# Recognition of NirD by a helical minibinder

NirD is the small subunit of a bacterial nitrite reductase. The site considered here was a patch of strands and adjoining loops, with exposed nonpolar side chains in the middle and charged residues at either end.

Target sequence: MNAVVSESNDWLEIGKIEDIPKLGSRVVKRAEGDIAIFRNSDNEVFALLNRCPHKGGPLSEGIVYGKTVTCPMHNWCLGLNNGEAVAPDEGCTPTYPIKIEGEKVFLSLQQQNDCEAETE

Starting binder, 93 residues: GPAARAKRELRRALRRLQREDDPERIAEIVAEIIGALERLVRADPGSRELRRERVVWKHFAEALRDVAGKPDEYRILLAFVRRNARRKLEELQ

Co-folded model of the target and the binder:
């Protein structure tokens, strides 16, 4: 069975695109780790674990532009599309699939990238 | 020395960024910040921190330029950039 067959069980409706501040984020609270949902100037939406790979900084409070968020604690830049730190830094944070249907935003908790997130 | 001078220029530009409201002048101040960071990187090429700051400020410059025609987005982004600058000033004390 491929992932396409189970799509509806994999997708959580988390609200509408307008619920996400432009150039900002909303946080989806979870016991397993909060997920930050970002919206850029072009209304693209991205989901990352709300934890910078450096020292756990809250990415949801970061500067969002294009496909990048800059963590407010130590200025690590992460790619919103892949969760990877931009050079010169190294590291990553989990990303999660987003689907937009009309105004509605859907989140999958099936991690999208190959990141094995560690703190340190 | 040249590194000490570049650091003073960086602090001065970061302070000016807090007060300037004209987008063209803000763009000039951000360019001064990048220039100072370039000189600091040349003086200490192994510093990941300095190279990171250079990347960040180039990103801020591009971001502010791209939303210059969108006043609400510009204001939001500038506020974030100014907060970042203020934190850096505190680190440089």
């Amino acid at each position: 069975m491929n992932a396409v067959v189970s799509e509806s069980n994999d997708w959580l409706e988390i609200g509408k695109i307008e619920d996400i501040p432009k150039l900002g984020s909303r946080v989806v609270k979870r016991a397993e780790g909060d997920i930050a949902i970002f919206r850029n100037s072009d209304n693209e939406v991205f989901a990352l674990l709300n934890r910078c790979p450096h020292k756990g900084g809250p990415l949801s409070e970061g500067i969002v532009y294009g496909k990048t968020v800059t963590c407010p604690m130590h200025n690590w830049c992460l790619g919103l599309n892949n969760g990877e730190a931009v050079a010169p830094d190294e590291g990553c944070t989990p990303t999660y699939p987003i689907k937009i249907e009309g105004e509605k935003v859907f989140l999958s908790l099936q991690q999208q990238n190959d990141c094995e997130a560690e703190t340190e | 020395g040249p590194a000490a001078r570049a650091k003073r220029e960086l602090r001065r530009a970061l302070r000016r960024l807090q007060r300037e409201d004209d987008p063209e002048r803000i763009a000039e101040i951000v360019a001064e910040i990048i220039g100072a960071l370039e000189r600091l990187v040349r003086a200490d090429p192994g510093s990941r921190e300095l190279r990171r700051e250079r990347v960040v400020w180039k990103h801020f410059a591009e971001a502010l330029r791209d939303v210059a025609g969108k006043p609400d987005e510009y204001r939001i982004l500038l506020a974030f950039v100014r907060r970042n600058a203020r934190r850096k000033l505190e680190e440089l004390q």

Helix 3 of the binder ran from the target's P88 and D89, past N75, to Y65. Helix 4 reached from the target's K22 and L23, across I63, to P72 and N75. All structures were computer models, and all effects on binding were predicted from them rather than measured. Each design was made from, and compared with, the best one so far, called the reference.

## The paired helices and their supporting scaffold

The first design made the substitution A63L in helix 3, where the binder's alanine lay against the target's Y65. When it came to predicted binding, the leucine was far worse. The model could no longer place the binder with confidence, so no new contacts could be read. Probably the helix approached the tyrosine so closely that there was room for a methyl group but not for leucine.

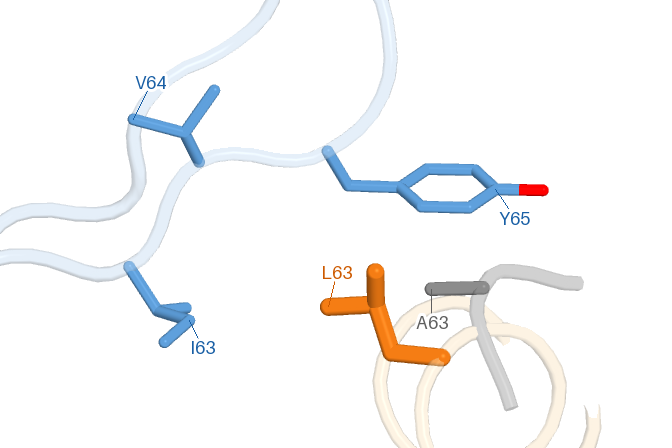
A63L near the target's I63, V64 and Y65, with the old side chain gray, the new one orange and target residues blue. Only one of the repeated predictions is pictured each time, with dashes for its possible hydrogen bonds; the text follows the consensus of the predictions, so the two can differ.

K70R changed a binder loop lysine that only grazed the target's S41. With this substitution included, the binder was predicted to outbind the reference, and it became the new reference. The arginine also only grazed S41, while the binder's F80 gained contact with the target's P72. A small shift in seating may have helped, but the local contacts did not explain the gain.

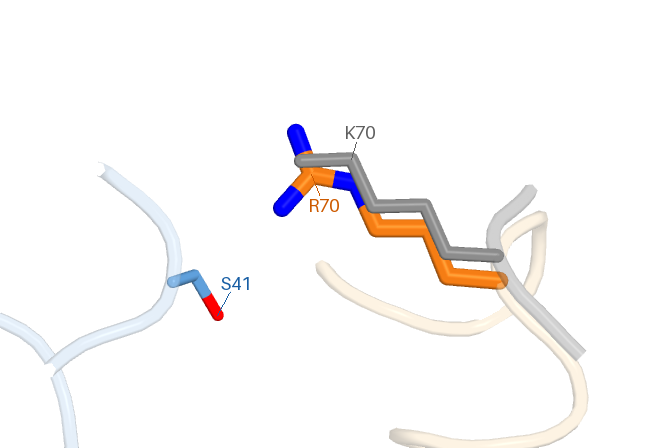
K70R beside the target's S41.

Consider next E53D/I76M/N84D. The binder's E53 and N84 had each hydrogen-bonded to the target's N75, and I76 had rested on the target's L23. The combination greatly worsened predicted binding. M76 and D84 kept their predecessors' contacts, but D53 had no steady partner. The binder's R87 gained a bond to N75, while its R52 and E73 lost packing against the target's D89 and L23, respectively. Aspartate at 53 may have been too short to reach N75, although no substitution was tested alone.

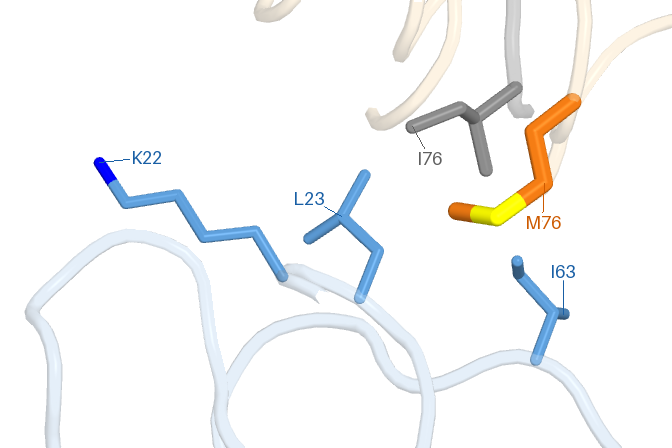
I76M with the target's K22, L23 and I63.

E24D shortened a helix 2 residue that had no lasting contact with the target. Carrying it, the binder formed a modelled interaction about equal to that of the reference, which was retained. The aspartate likewise stayed clear of NirD, and preserving a charge away from the interface presumably changed little.

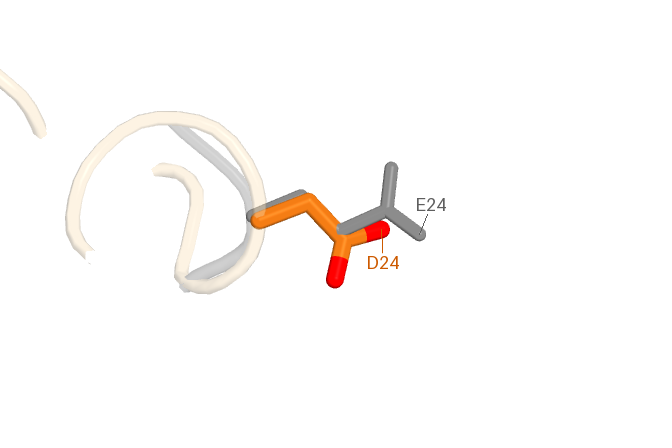
E24D, with no target residue near enough to be drawn.

## The surface around Y65 and S41

H59V replaced a helix 3 histidine that, in the reference, brushed the target's Y65 and C77. With valine there, computed binding became far worse. V59 retained only a faint contact with Y65. So small a change in contacts hardly explained the loss; valine's short reach and its β-branching, which is unfavorable in helices, may both have contributed.

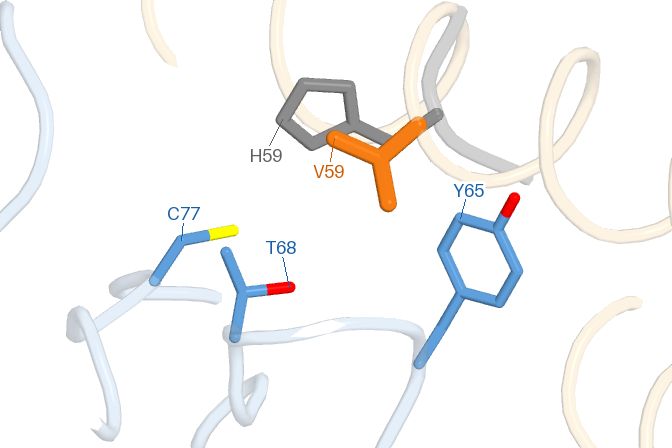
H59V with the target's Y65, T68 and C77.

H59L exchanged the same lightly engaged histidine for leucine. As long as leucine filled the position, the binder was expected to track the reference closely, and the design was not adopted. L59 settled against the target's Y65. The binder's F60 gained packing on the target's I63 as L77 lost it, and F80 drew away from the target's G62 and P72. Leucine is longer than valine and better suited to a helix, which could explain why it was tolerated.

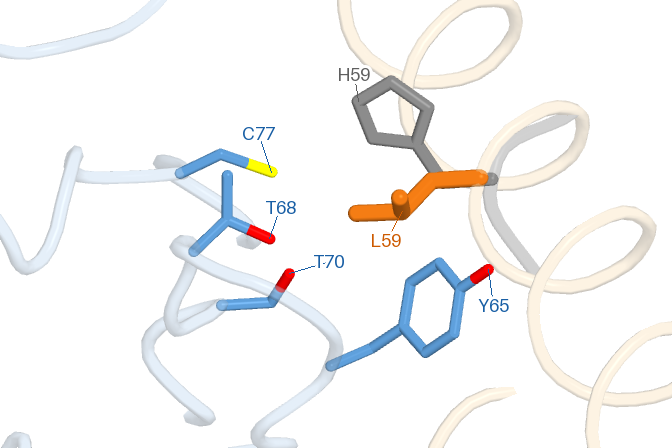
H59L with the target's Y65, T68, T70 and C77.

Take V67Y, near the end of helix 3, where the valine had scarcely reached the target's S41. It improved predicted binding and was carried forward. The tyrosine lay against the target's L23, S41 and Y65 and hydrogen-bonded to S41. The binder's R70 now bonded to the S41 backbone and its H59 packed against the target's Y65 and T68, although L77 loosened from the target's I63. The ring probably filled space that valine had left empty.

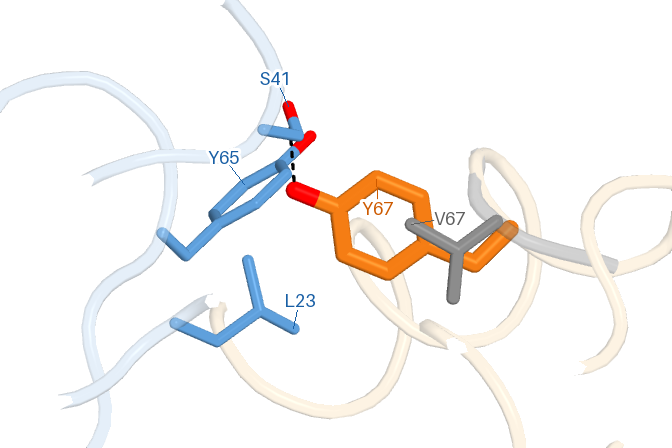
V67Y among the target's L23, S41 and Y65.

## Helix 1 and the target's proline loops

L14M altered a helix 1 leucine with no stable target contact. The binder bearing methionine roughly matched the reference in predicted strength, and the substitution was dropped. M14 did not engage NirD either, and the scaffold apparently accepted either hydrophobic side chain.

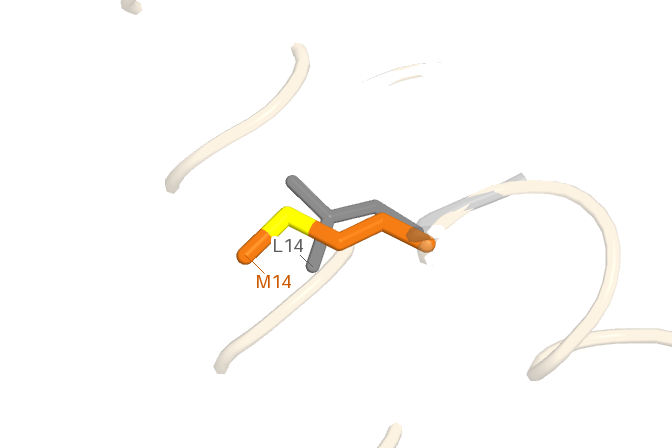
L14M, with no target residue within drawing distance.

R87K replaced a helix 4 arginine that hydrogen-bonded to the backbone of the target's P72. Here computed binding stayed about where it was, and arginine remained. The lysine bonded instead to the backbone of the neighboring M73, and the binder's I76 lost contact with the target's K22. Either long, cationic donor seemed able to find a carbonyl on this loop.

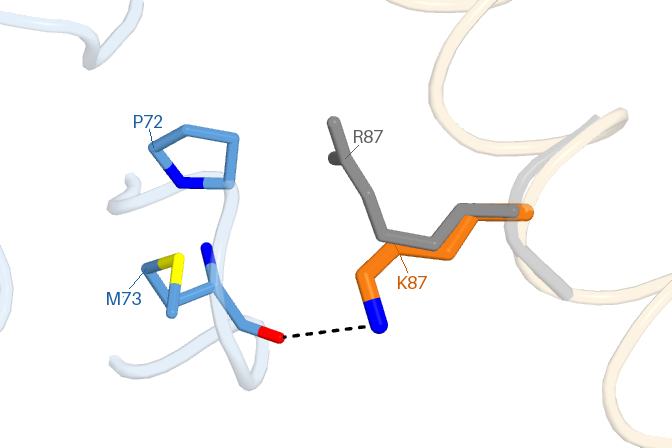
R87K beside the target's P72 and M73.

R51F put an aromatic ring in place of a helix 3 arginine that leaned on the target's P88. With phenylalanine included, the binder was predicted to underperform the reference. F51 still met P88, but packing was lost between the binder's H59 and the target's T68, and between the binder's E73 and the target's K22. A flexible, positive side chain may have suited this loop, with its acidic D89, better than a rigid ring.

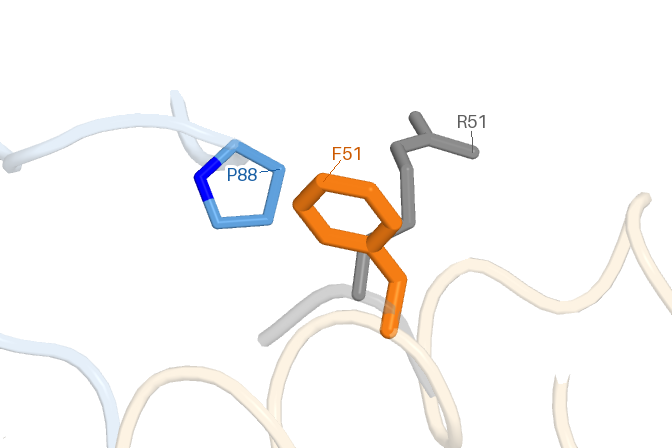
R51F against the target's P88.

## The charged ends of the site

Consider V56A/Y67F/D72E. The binder's V56 had touched the target's T70 and N75, Y67 had covered L23, S41 and Y65 with a hydrogen bond to S41, and D72 had just reached K22. The set left predicted binding essentially unchanged and was not kept.

A56 held only N75, while the binder's F60 picked up T70. F67 kept the ring's packing without the hydrogen bond. E72 formed a salt bridge with K22 and packed against it in place of the binder's E73 and I76. Gains and losses may have cancelled, or the hydroxyl at 67 may have mattered little.

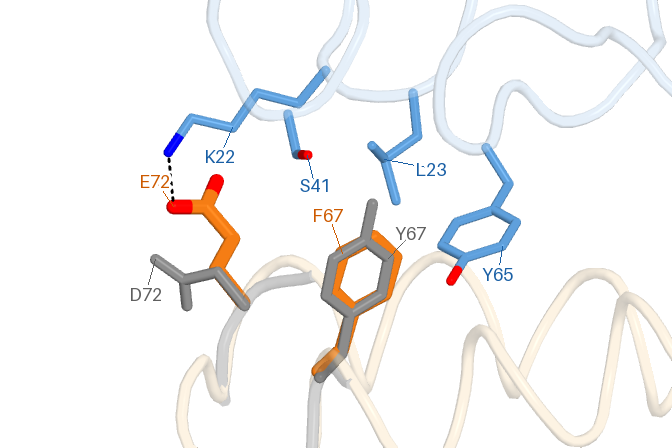
Y67F/D72E with the target's K22, L23, S41 and Y65.

R48I changed another helix 3 arginine resting on the target's P88. Carrying isoleucine, the binder formed an interaction computed to be about as strong as that of the reference, which stood. I48 preserved the proline contact, while the binder's E73 lost packing on the target's K22. The contact at 48 appeared to rely on aliphatic carbons more than on charge.

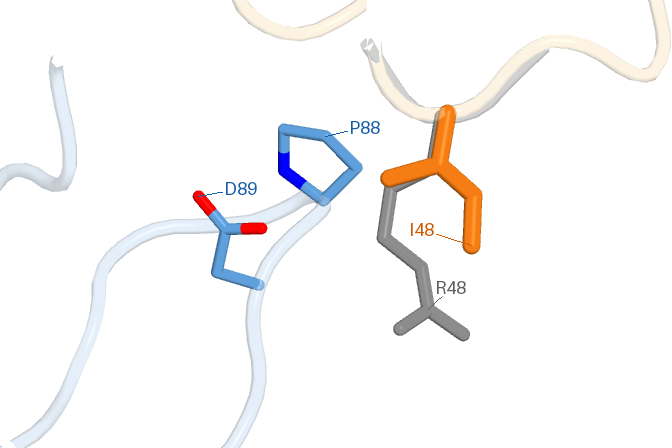
R48I near the target's P88 and D89.

R48Y offered tyrosine in place of that same arginine on P88. In this case, modelled binding got worse. Y48 contacted the target's P88 and D89 and hydrogen-bonded to D89, but the binder's R51 and R52 both came off P88, and H59 left the target's T68. The bulky ring probably made its contacts at its neighbors' expense, as isoleucine had not done on this loop.

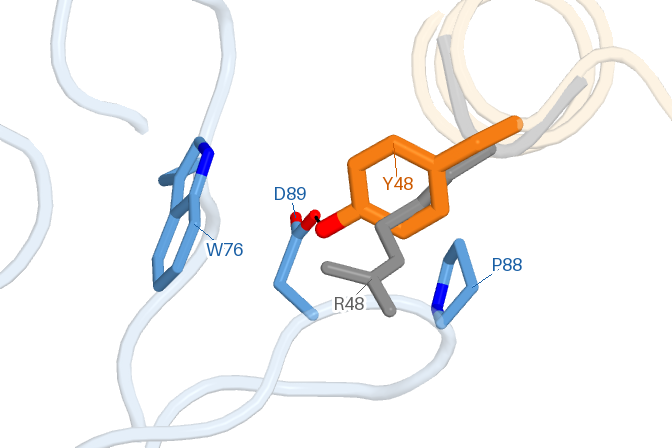
R48Y with the target's W76, P88 and D89.

## The central strands and their rim

D66T/F80I/R87K involved both contact helices. The binder's D66 had packed against and hydrogen-bonded to the target's Y65, F80 had covered G62, I63 and P72, and R87 had bonded to the P72 backbone. With these substitutions present, the binder was expected to fall far short of the reference. No reliable bound arrangement emerged. Since R87K alone had been tolerated, the likely cause was the loss of the carboxylate at 66, the broad ring at 80, or both.

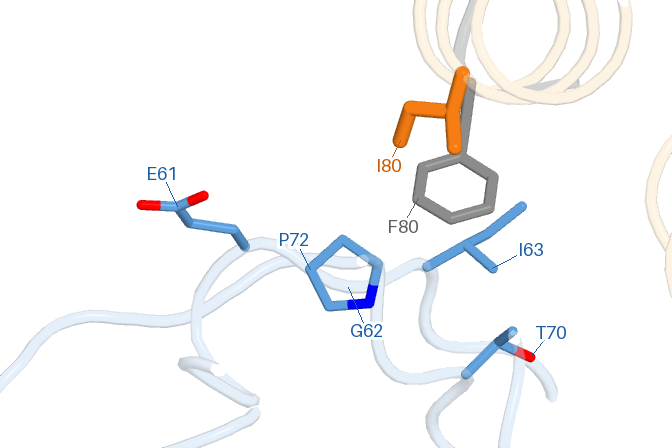
F80I with the target's E61, G62, I63, T70 and P72.

Take E73Y, at a helix 4 glutamate that lay against the target's K22 and L23 and formed a salt bridge with K22. It made little difference to predicted binding and was set aside. Y73 touched K22, L23 and S41, while the binder's D72 took over the salt bridge, which plausibly made up for the missing charge.

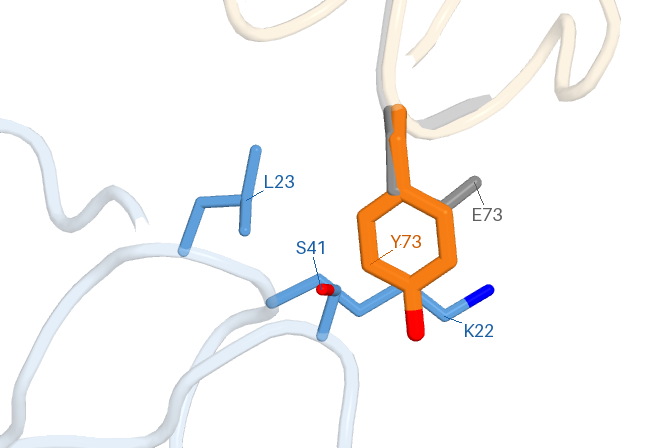
E73Y with the target's K22, L23 and S41.

H59L/E62A/L77Q replaced a binder histidine lying on the target's Y65 and T68, a glutamate also on Y65, and a leucine at the fringe of the target's I63. Carrying all three, the binder formed a stronger predicted interaction and became the reference.

L59 and A62 both packed against Y65, and Q77 skimmed the target's L23, I63 and V64. The binder's D72 gained a salt bridge with the target's K22, as E73 and I76 stopped packing there and Y67 lost its bond to the target's S41. Less polar surroundings may have suited the Y65 ring. No single substitution could be credited, however, and H59L alone had been neutral in an earlier reference.

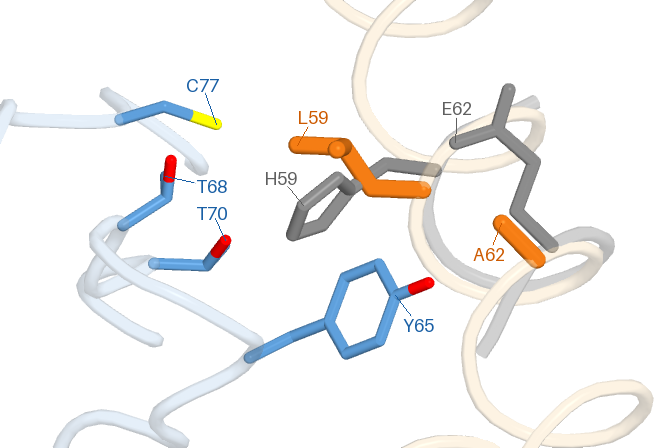
H59L/E62A with the target's Y65, T68, T70 and C77.

D66H removed the binder aspartate that both touched and hydrogen-bonded to the target's Y65. With histidine, predicted binding became far worse. H66 still touched Y65 but made no hydrogen bond to it. The binder's Y67 regained its bond to the target's S41, yet L59 lost its packing on Y65, R70 its bond to S41, and D72 its bridge to the target's K22. A compact carboxylate accepting the tyrosine's hydrogen bond probably helped hold this whole region in register.

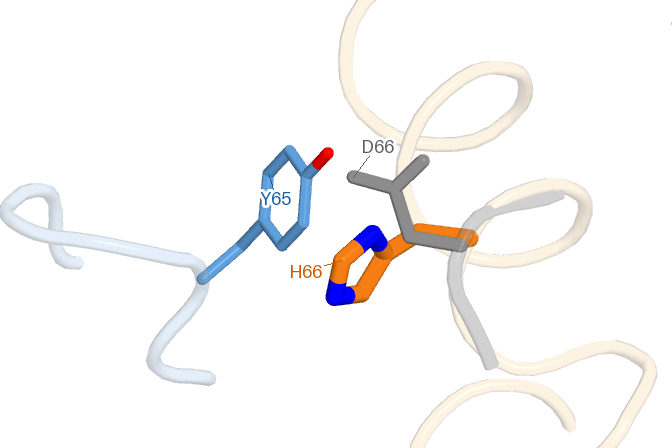
D66H beside the target's Y65.

## The interface as a whole

The best design was H59L/E62A/V67Y/K70R/L77Q. It had a confidently modelled interface and was predicted to bind far better than the starting binder.

Final sequence: GPAARAKRELRRALRRLQREDDPERIAEIVAEIIGALERLVRADPGSRELRRERVVWKLFAAALRDYAGRPDEYRIQLAFVRRNARRKLEELQ

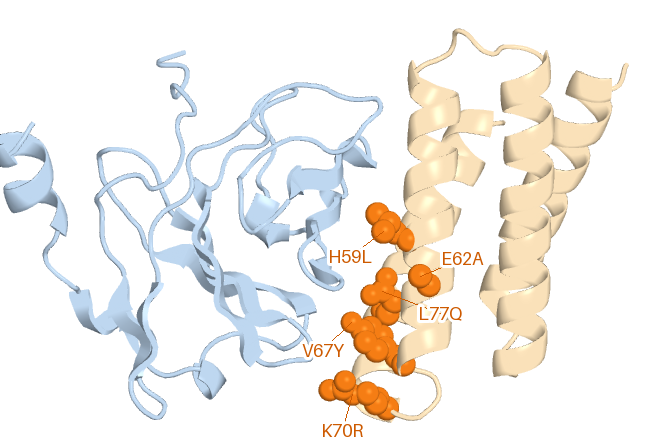
The final complex, with the target pale blue, the binder pale orange and side chains that differ from the start as orange spheres.

The predictions favored a binder that closely surrounded the target's Y65, with a small alanine at 63, a hydrogen-bonding aspartate at 66, and an aromatic ring at 67 that also reached the target's L23 and S41. Leucine at 59, alanine at 62 and glutamine at 77 were favored as a group, and arginine was preferred to lysine at 70.

The best design also kept F80 over the target's G62, I63 and P72, and E53 and N84 bonded to the target's N75, although these binder positions were varied only in combinations. The rim was more forgiving: binder position 87 accepted arginine or lysine, 48 accepted arginine or isoleucine, and an acid at either 72 or 73 could pair with the target's K22.

The predictions disfavored leucine at 63, valine at 59, histidine at 66, and the aromatic rings tried at 48 and 51 beside the target's P88. They also argued against the combinations that shortened the binder's E53 or removed its F80 ring.